Redesigning a nanobody against arsenate reductase

The target, arsenate reductase from Bacteroidota: MLTIYGIKNCDTMKKAFQWLEAKKIPYSFHNYKEAGIDKKTLDLWLKHFPTDKLINTKGTTYRALPDADKATIGNKAKAIQLMMARPSLIKRPVWDFGNGTFYLGWNQEELEGMI

The starting nanobody: EVQLLESGGGLVQAGDSLRLSCAASGRTSTLGAMGWFRQAPGKEREFVAAIILFTDTTYYADSVKGRFTISRDNAKNTVYLQMNSLKPEDTAIYYCAAQKEEFVGIPGAQEAYAYWGQGTQVTVSS

Backbone model:
């Protein structure tokens, strides 16, 4: 079962939904604003993506962080706490294909090769 | 945790129009799709139309395409089915159904829908 993680009001998320719907691929949506994100899930993702890839450093949430918090991103445990407290920091979409394969972000050509 | 209530059914003549409404209540922010199914006496329940709540993408069964339009009002958590050029074969109980955002499946697959209304009767006389 394919799960995509993110928020509803995002242009990239809308592209992902539209692409899945056009291909008639069933999916689960994990809404950060409704369900947050837990440590177990972030631990799993960090086996596949380093913290500097998983955190959206180009987003407004990241740029609004105090410099002290930005400096802690290199620490896995502190980065996890920061992402749990502010899920908007996490790059979106995060794709879990349900077979141990993950993808981060949106690239239609790359995603076509993964389904 | 989500309740669906249909309204707008009735008895009409062939060629008439009718508009069904489905009001959703409860935890409606967790829904991913809403749609309509129908069941005529002695037949299996069949897909009619669906709308994906993330994108407003719509789907229709071939038998109603061009005659029926699904739409929604976000402010009222309500989905509509505008049924034009009605035929006696459209006679059925019409059910509103909804998919959770945790499972957005194929629009016509009944097993993808977690919530169901009680249904509203539409009868089209010749």
């Amino acid at each position: 079962m394919l799960t995509i993680y993110g928020i509803k009001n995002c242009d990239t998320m809308k592209k992902a939904f539209q692409w899945l719907e056009a291909k008639k691929i069933p999916y689960s949506f994990h809404n950060y604003k409704e369900a947050g994100i837990d440590k177990k899930t972030l631990d799993l993702w960090l086996k596949h993506f380093p913290t500097d890839k998983l955190i959206n450093t180009k987003g407004t949430t990241y740029r609004a962080l105090p410099d002290a918090d930005k400096a802690t991103i290199g620490n896995k445990a502190k980065a996890i706490q920061l992402m749990m407290a502010r899920p908007s920091l996490i790059k979106r979409p995060v794709w879990d294909f349900g077979n141990g394969t993950f993808y981060l972000g949106w690239n239609q050509e790359e995603l076509e090769g993964m389904i | 945790e989500v309740q669906l209530l249909e309204s707008g059914g009735g008895l009409v003549q062939a060629g008439d129009s009718l508009r069904l409404s489905c009001a959703a209540s409860g935890r409606t922010s967790t829904l991913g799709a809403m749609g309509w199914f129908r069941q005529a006496p002695g037949k299996e329940r069949e897909f009619v139309a669906a709308i994906i709540l993330f994108t407003d993408t719509t789907y229709y069964a071939d038998s109603v395409k061009g005659r029926f339009t699904i739409s929604r009002d976000n402010a009222k958590n309500t989905v509509y089915l505008q049924m034009n050029s009605l035929k006696p074969e459209d006679t059925a109980i019409y059910y509103c159904a909804a998919q959770k955002e945790e499972f957005v499946g194929i629009p016509g697959a009944q097993e993808a829908y977690a919530y169901w209304g009680q249904g509203t009767q539409v009868t089209v006389s010749s």

The site spans a target helix bearing Phe17, Gln18 and Glu21, the loop and strand from Lys24 to Phe29, and nearby Met1, Lys8 and Glu34. The nanobody's CDR2 loop lies against the helix, its CDR3 forms backbone hydrogen bonds along Tyr27 to Phe29, and its CDR1 reaches Lys8 and Glu34. Residues are numbered sequentially along each chain, without an antibody numbering scheme. All structures and changes in binding here are computed, not measured.

Round 1. Binder Thr57 changes to Ile in CDR2, and Val104 to Ile in CDR3. Thr57 hydrogen-bonds to target Glu21, while Val104 rests against target Tyr27 and pairs with its backbone. Predicted binding is weakened relative to the starting design, which is kept. Ile57 trades the hydrogen bond for contact with target Gln18, and Ile104 does what valine did. The loss cannot be assigned to either substitution alone.

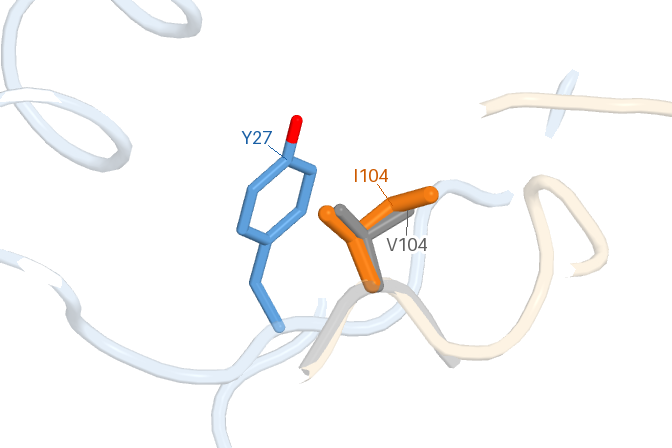
Val104 to Ile beside target Tyr27, with the old side chain gray, the new one orange and the target blue. Throughout, dashed lines are the polar contacts of just the one model drawn; the description keeps to bonds found in a majority of the models.

Round 2. Binder Glu101 changes to Phe and Val104 to Ile, both in CDR3. Glu101 forms a salt bridge with target Lys8 and meets Phe29 through packing and a backbone hydrogen bond; Val104 lies on target Tyr27. With these substitutions, modelled binding appears greatly diminished. No reliable pose emerges, though losing the salt bridge is a plausible cause.

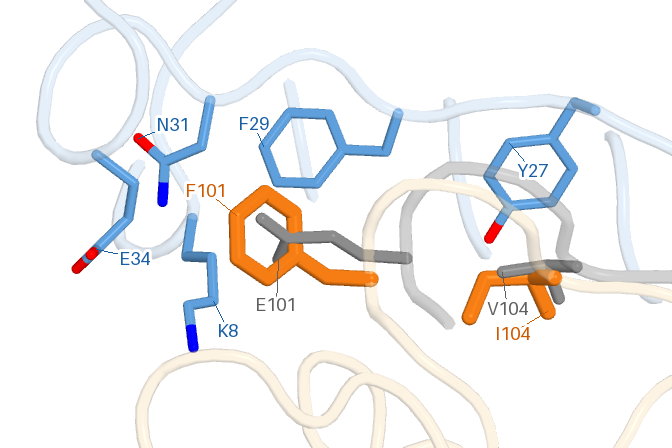
Glu101 to Phe and Val104 to Ile, with target Lys8, Tyr27, Phe29, Asn31 and Glu34.

Round 3. Binder Ile52 changes to Met in CDR2, and Val104 to Ile. The old residues lean on target Glu21 and Tyr27, respectively. This variant is predicted to be a stronger binder and becomes the running best. Both new residues keep the same partners, while binder Thr57 loses its hydrogen bond to Glu21. A closer fit is possible, but the contacts do not explain the gain.

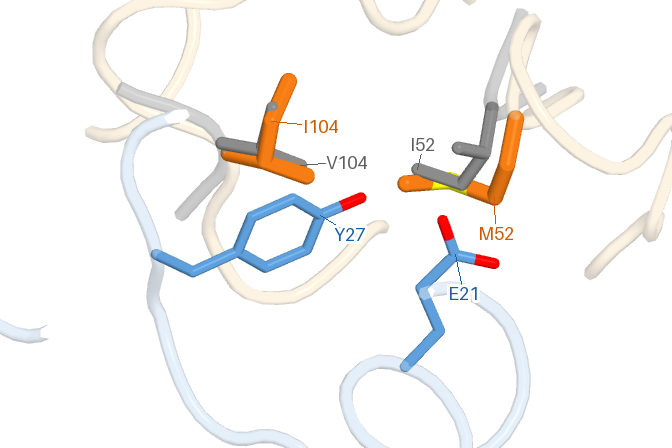
Ile52 to Met and Val104 to Ile, with target Glu21 and Tyr27.

Round 4. Binder Glu101 changes to Asp and Ile104 to Gln. Glu101 pairs with target Lys8 but also sits near the like-charged Glu34; Ile104 contacts target Tyr27. The pair is computed to destabilize the complex severely. Gln104 keeps the Tyr27 contacts, whereas Asp101 retains only the backbone bond to target Phe29. Aspartate has the same charge but is one carbon shorter, probably too short to reach Lys8.

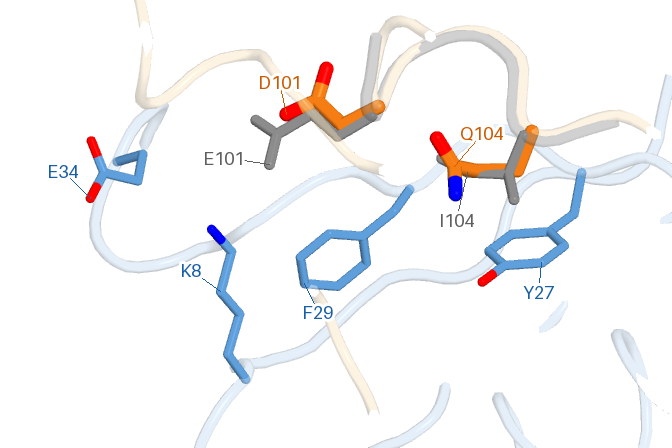
Glu101 to Asp and Ile104 to Gln, with target Lys8, Tyr27, Phe29 and Glu34.

Round 5. In CDR3, binder Phe103 changes to Ile and Ile104 to Met. Phe103 lies against target Met1 and Pro26, and Ile104 against Tyr27. The computed outcome is about flat for binding, so the running best stands. Ile103 leaves both partners and only grazes Tyr27, while Met104 preserves the packing and backbone bond. The ring at 103 seems dispensable, unless the two changes offset each other.

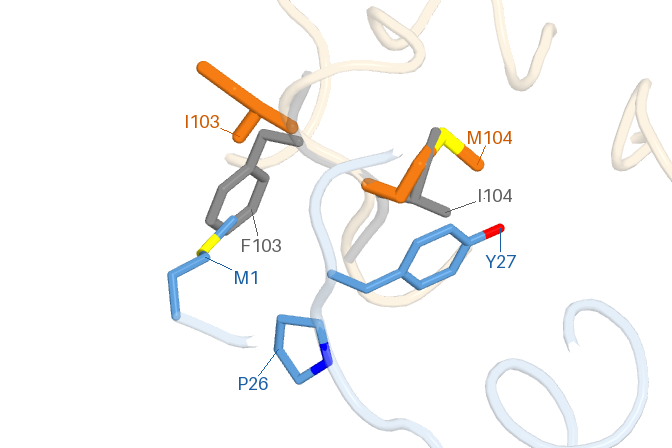
Phe103 to Ile and Ile104 to Met, with target Met1, Pro26 and Tyr27.

Round 6. Binder Phe54 changes to Gln in CDR2, and Glu102 to Gln in CDR3. Phe54 nestles among target Lys8, Phe17, Tyr27 and Phe29, and the Glu102 backbone bonds to target Ser28. Predicted binding is sharply weakened relative to the running best. Gln102 keeps its bond and binder Thr55 gains packing against target Glu21, but Gln54 retains only Phe17. A polar amide likely fills this aromatic patch poorly.

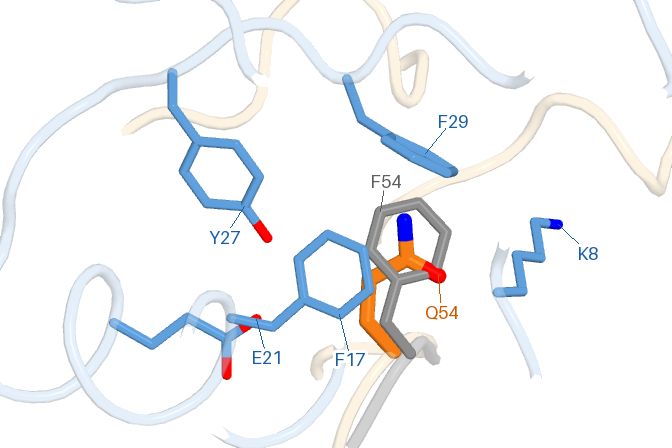
Phe54 to Gln, with target Lys8, Phe17, Glu21, Tyr27 and Phe29.

Round 7. Binder Tyr59 changes to Leu in CDR2, and Glu101 to Arg. Tyr59 only brushes target Glu21, while Glu101 holds the salt bridge to target Lys8. In their presence, modelled binding appears much diminished. The pose is too uncertain to read, but arginine would put a positive charge near Lys8, presumably turning attraction into repulsion.

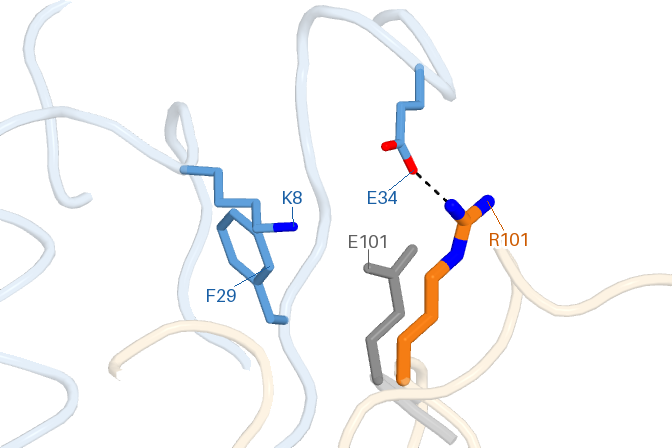
Glu101 to Arg, with target Lys8, Phe29 and Glu34.

Round 8. In CDR2, binder Thr55 changes to Ile and Thr57 to Asn. Thr55 sits on target Phe17 and Gln18 and hydrogen-bonds to Glu21, which Thr57 scarcely reaches. This variant is expected to be a weaker binder than the running best. Ile55 spreads across target Lys14, Phe17, Gln18 and Glu21, and Asn57 hydrogen-bonds to Gln18 and Glu21. These added contacts may not repay the lost bond from the Thr55 hydroxyl.

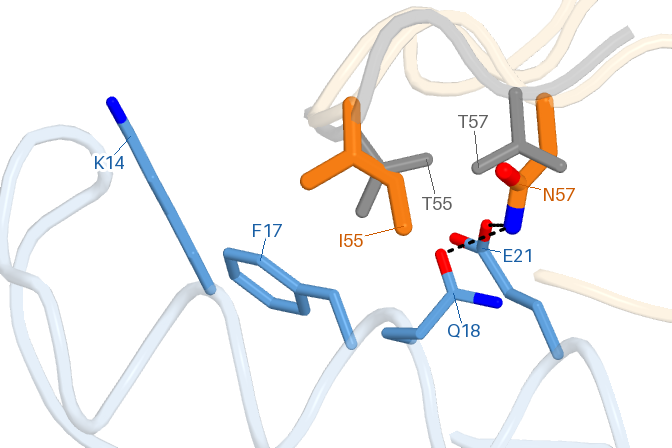
Thr55 to Ile and Thr57 to Asn, with target Lys14, Phe17, Gln18 and Glu21.

Round 9. Binder Tyr59 changes to Lys and Glu101 to Tyr. Tyr59 skims target Glu21, and Glu101 engages target Lys8 and Phe29. The substitutions strongly destabilize the predicted complex. Lys59 finds no lasting partner, and binder Glu102 loses its bond to target Ser28. Tyr101 keeps the backbone pairing, hydrogen-bonds to Lys8 and lies against target Lys8, Phe29 and Asn31. Even a well-connected neutral residue seems a poor replacement for the charge, although Lys59 may share the blame.

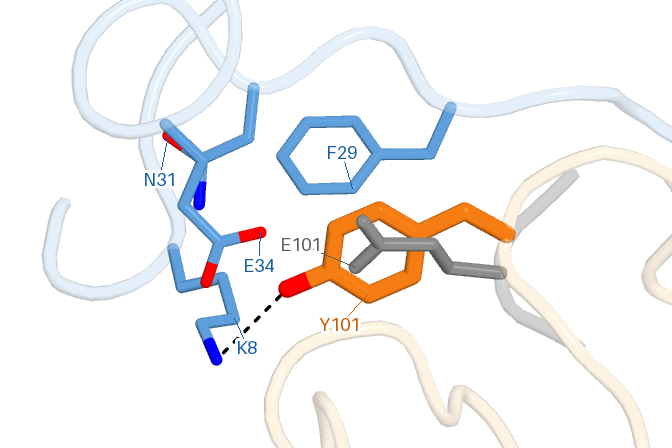
Glu101 to Tyr, with target Lys8, Phe29, Asn31 and Glu34.

Round 10. Binder Met52 changes to Phe and Ile104 to Phe. The old side chains rest on target Glu21 and Tyr27, respectively. Against the running best, the computed outcome is strongly negative for binding. The variant cannot be placed with confidence; one or both rigid rings may be too bulky for these positions.

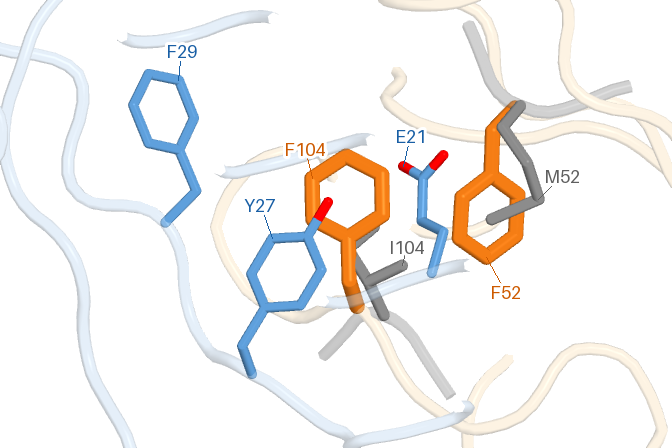
Met52 to Phe and Ile104 to Phe, with target Glu21, Tyr27 and Phe29.

Round 11. Binder Thr55 changes to Asn, and Gly105 in CDR3 to Tyr. Thr55 contacts target Phe17, Gln18 and Glu21, while Gly105 lightly touches target Pro26. Predicted binding is greatly weakened relative to the running best. Without a dependable pose, the cause stays open: asparagine may not reproduce threonine's fit, or the loop may need glycine's small size and flexibility.

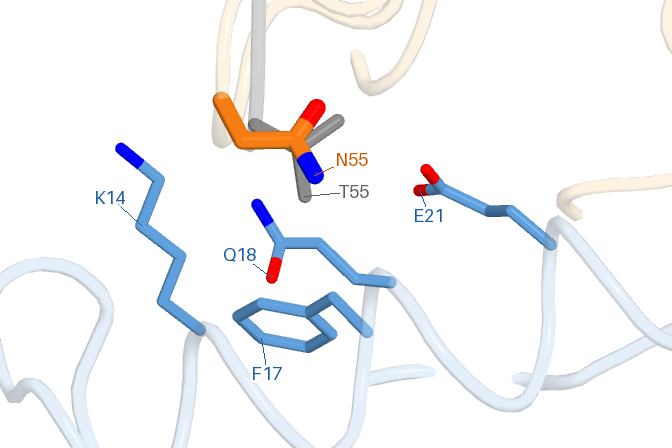
Thr55 to Asn laid onto the earlier design's pose, with target Lys14, Phe17, Gln18 and Glu21.

Round 12. Binder Glu101 changes to Ser and Glu102 to His. These neighbours bond through their backbones to target Phe29 and Ser28, and Glu101 also pairs with target Lys8. With both replaced, modelled binding appears severely diminished. The new contacts are uncertain, but serine's inability to form the salt bridge would fit the earlier losses at 101.

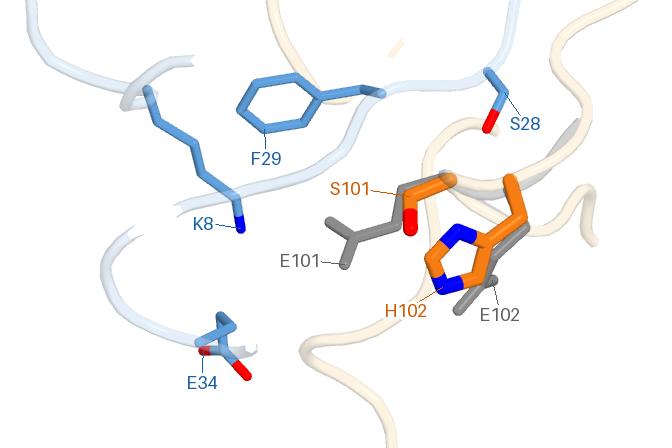
Glu101 to Ser and Glu102 to His, with target Lys8, Ser28, Phe29 and Glu34.

Round 13. In CDR3, binder Glu102 changes to Tyr and Ile106 to Ala. The Glu102 backbone bonds to target Ser28, and Ile106 presses against target Lys24. This variant is predicted to be a far weaker binder than the running best. It settles into no clear pose. Alanine would probably give up the Lys24 packing, but its effect cannot be separated from tyrosine's.

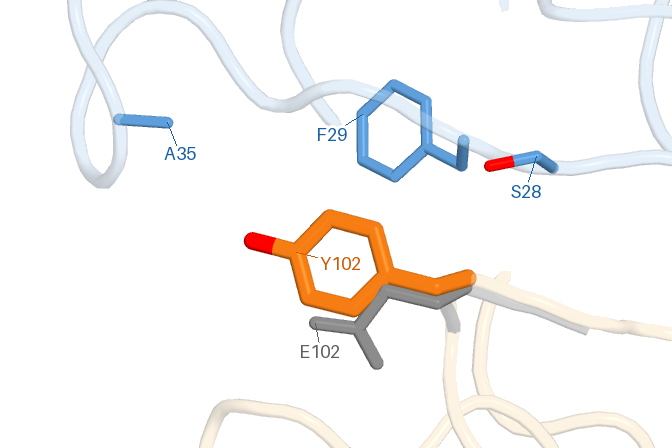
Glu102 to Tyr, with target Ser28, Phe29 and Ala35.

Round 14. Binder Thr57 changes to Ile and Tyr59 to Asp. Both old residues make only glancing contact with target Glu21. The pair is computed to stabilize the complex and is carried forward. Asp59 forms a salt bridge with target Lys24, Ile57 grazes Gln18 and Glu21, and binder Thr55 gains packing against Glu21. The new charge pair is the likeliest explanation, though it is never tested alone.

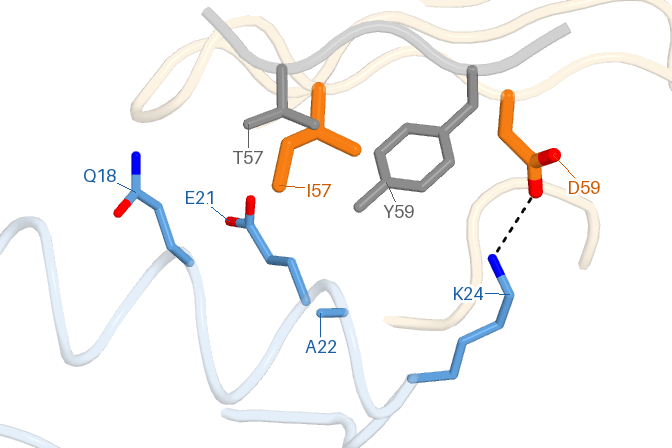
Thr57 to Ile and Tyr59 to Asp, with target Gln18, Glu21, Ala22 and Lys24.

Round 15. Binder Met52 changes to Pro and Glu102 to Asp. Met52 lies on target Glu21, and the Glu102 backbone bonds to target Ser28. Compared with the running best, the computed outcome is heavily negative for binding. Both contacts survive and binder Ile57 settles against target Gln18, but binder Ile106 loses its packing with target Lys24. Proline may strain CDR2; the contacts alone do not explain so large a drop.

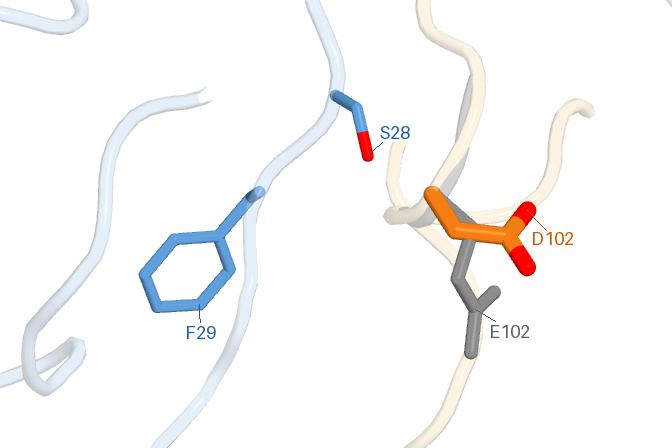
Glu102 to Asp, with target Ser28 and Phe29.

The best design overall comes from round 14: EVQLLESGGGLVQAGDSLRLSCAASGRTSTLGAMGWFRQAPGKEREFVAAIMLFTDITDYADSVKGRFTISRDNAKNTVYLQMNSLKPEDTAIYYCAAQKEEFIGIPGAQEAYAYWGQGTQVTVSS

It carries Ile52 to Met, Thr57 to Ile, Tyr59 to Asp and Val104 to Ile. It is predicted to bind far better than the starting nanobody, with a confidently modelled interface.

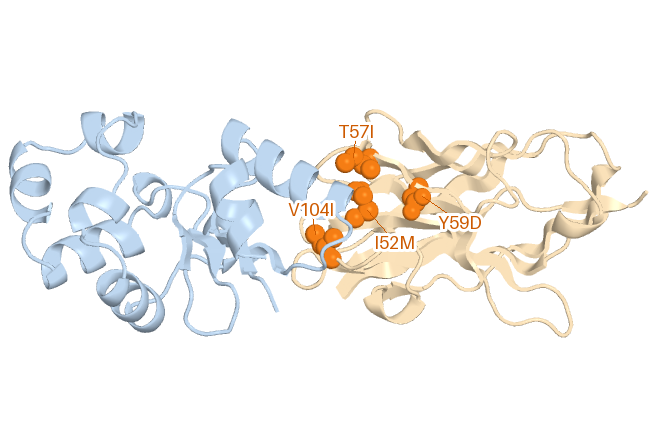
The whole final complex, with the target pale blue, the binder pale orange and the side chains that differ from the start as orange spheres.

Against this target, the predictions favor acidic binder residues that reach its lysines: Glu101 for Lys8 and Asp59 for Lys24. They also favor aromatic Phe54 against target Phe17 and Phe29, small hydroxyl-bearing Thr55 at target Glu21, and medium-sized nonpolar side chains at binder positions 52, 104 and 106. Backbone bonds from binder residues 101, 102 and 104 hold target Tyr27 to Phe29, while position 103 seems more tolerant. Binder Arg27, Ser29 and Thr30 engage target Glu34, but remain untested.

The predictions disfavor every variant that replaces Glu101, even with aspartate. The same holds for those that replace Glu102, although its contact runs through the backbone. Other changes to avoid are a polar residue at 54, loss of threonine at 55, proline at 52 and phenylalanines at 52 and 104 together. Because the substitutions come in pairs, each of these preferences remains an inference.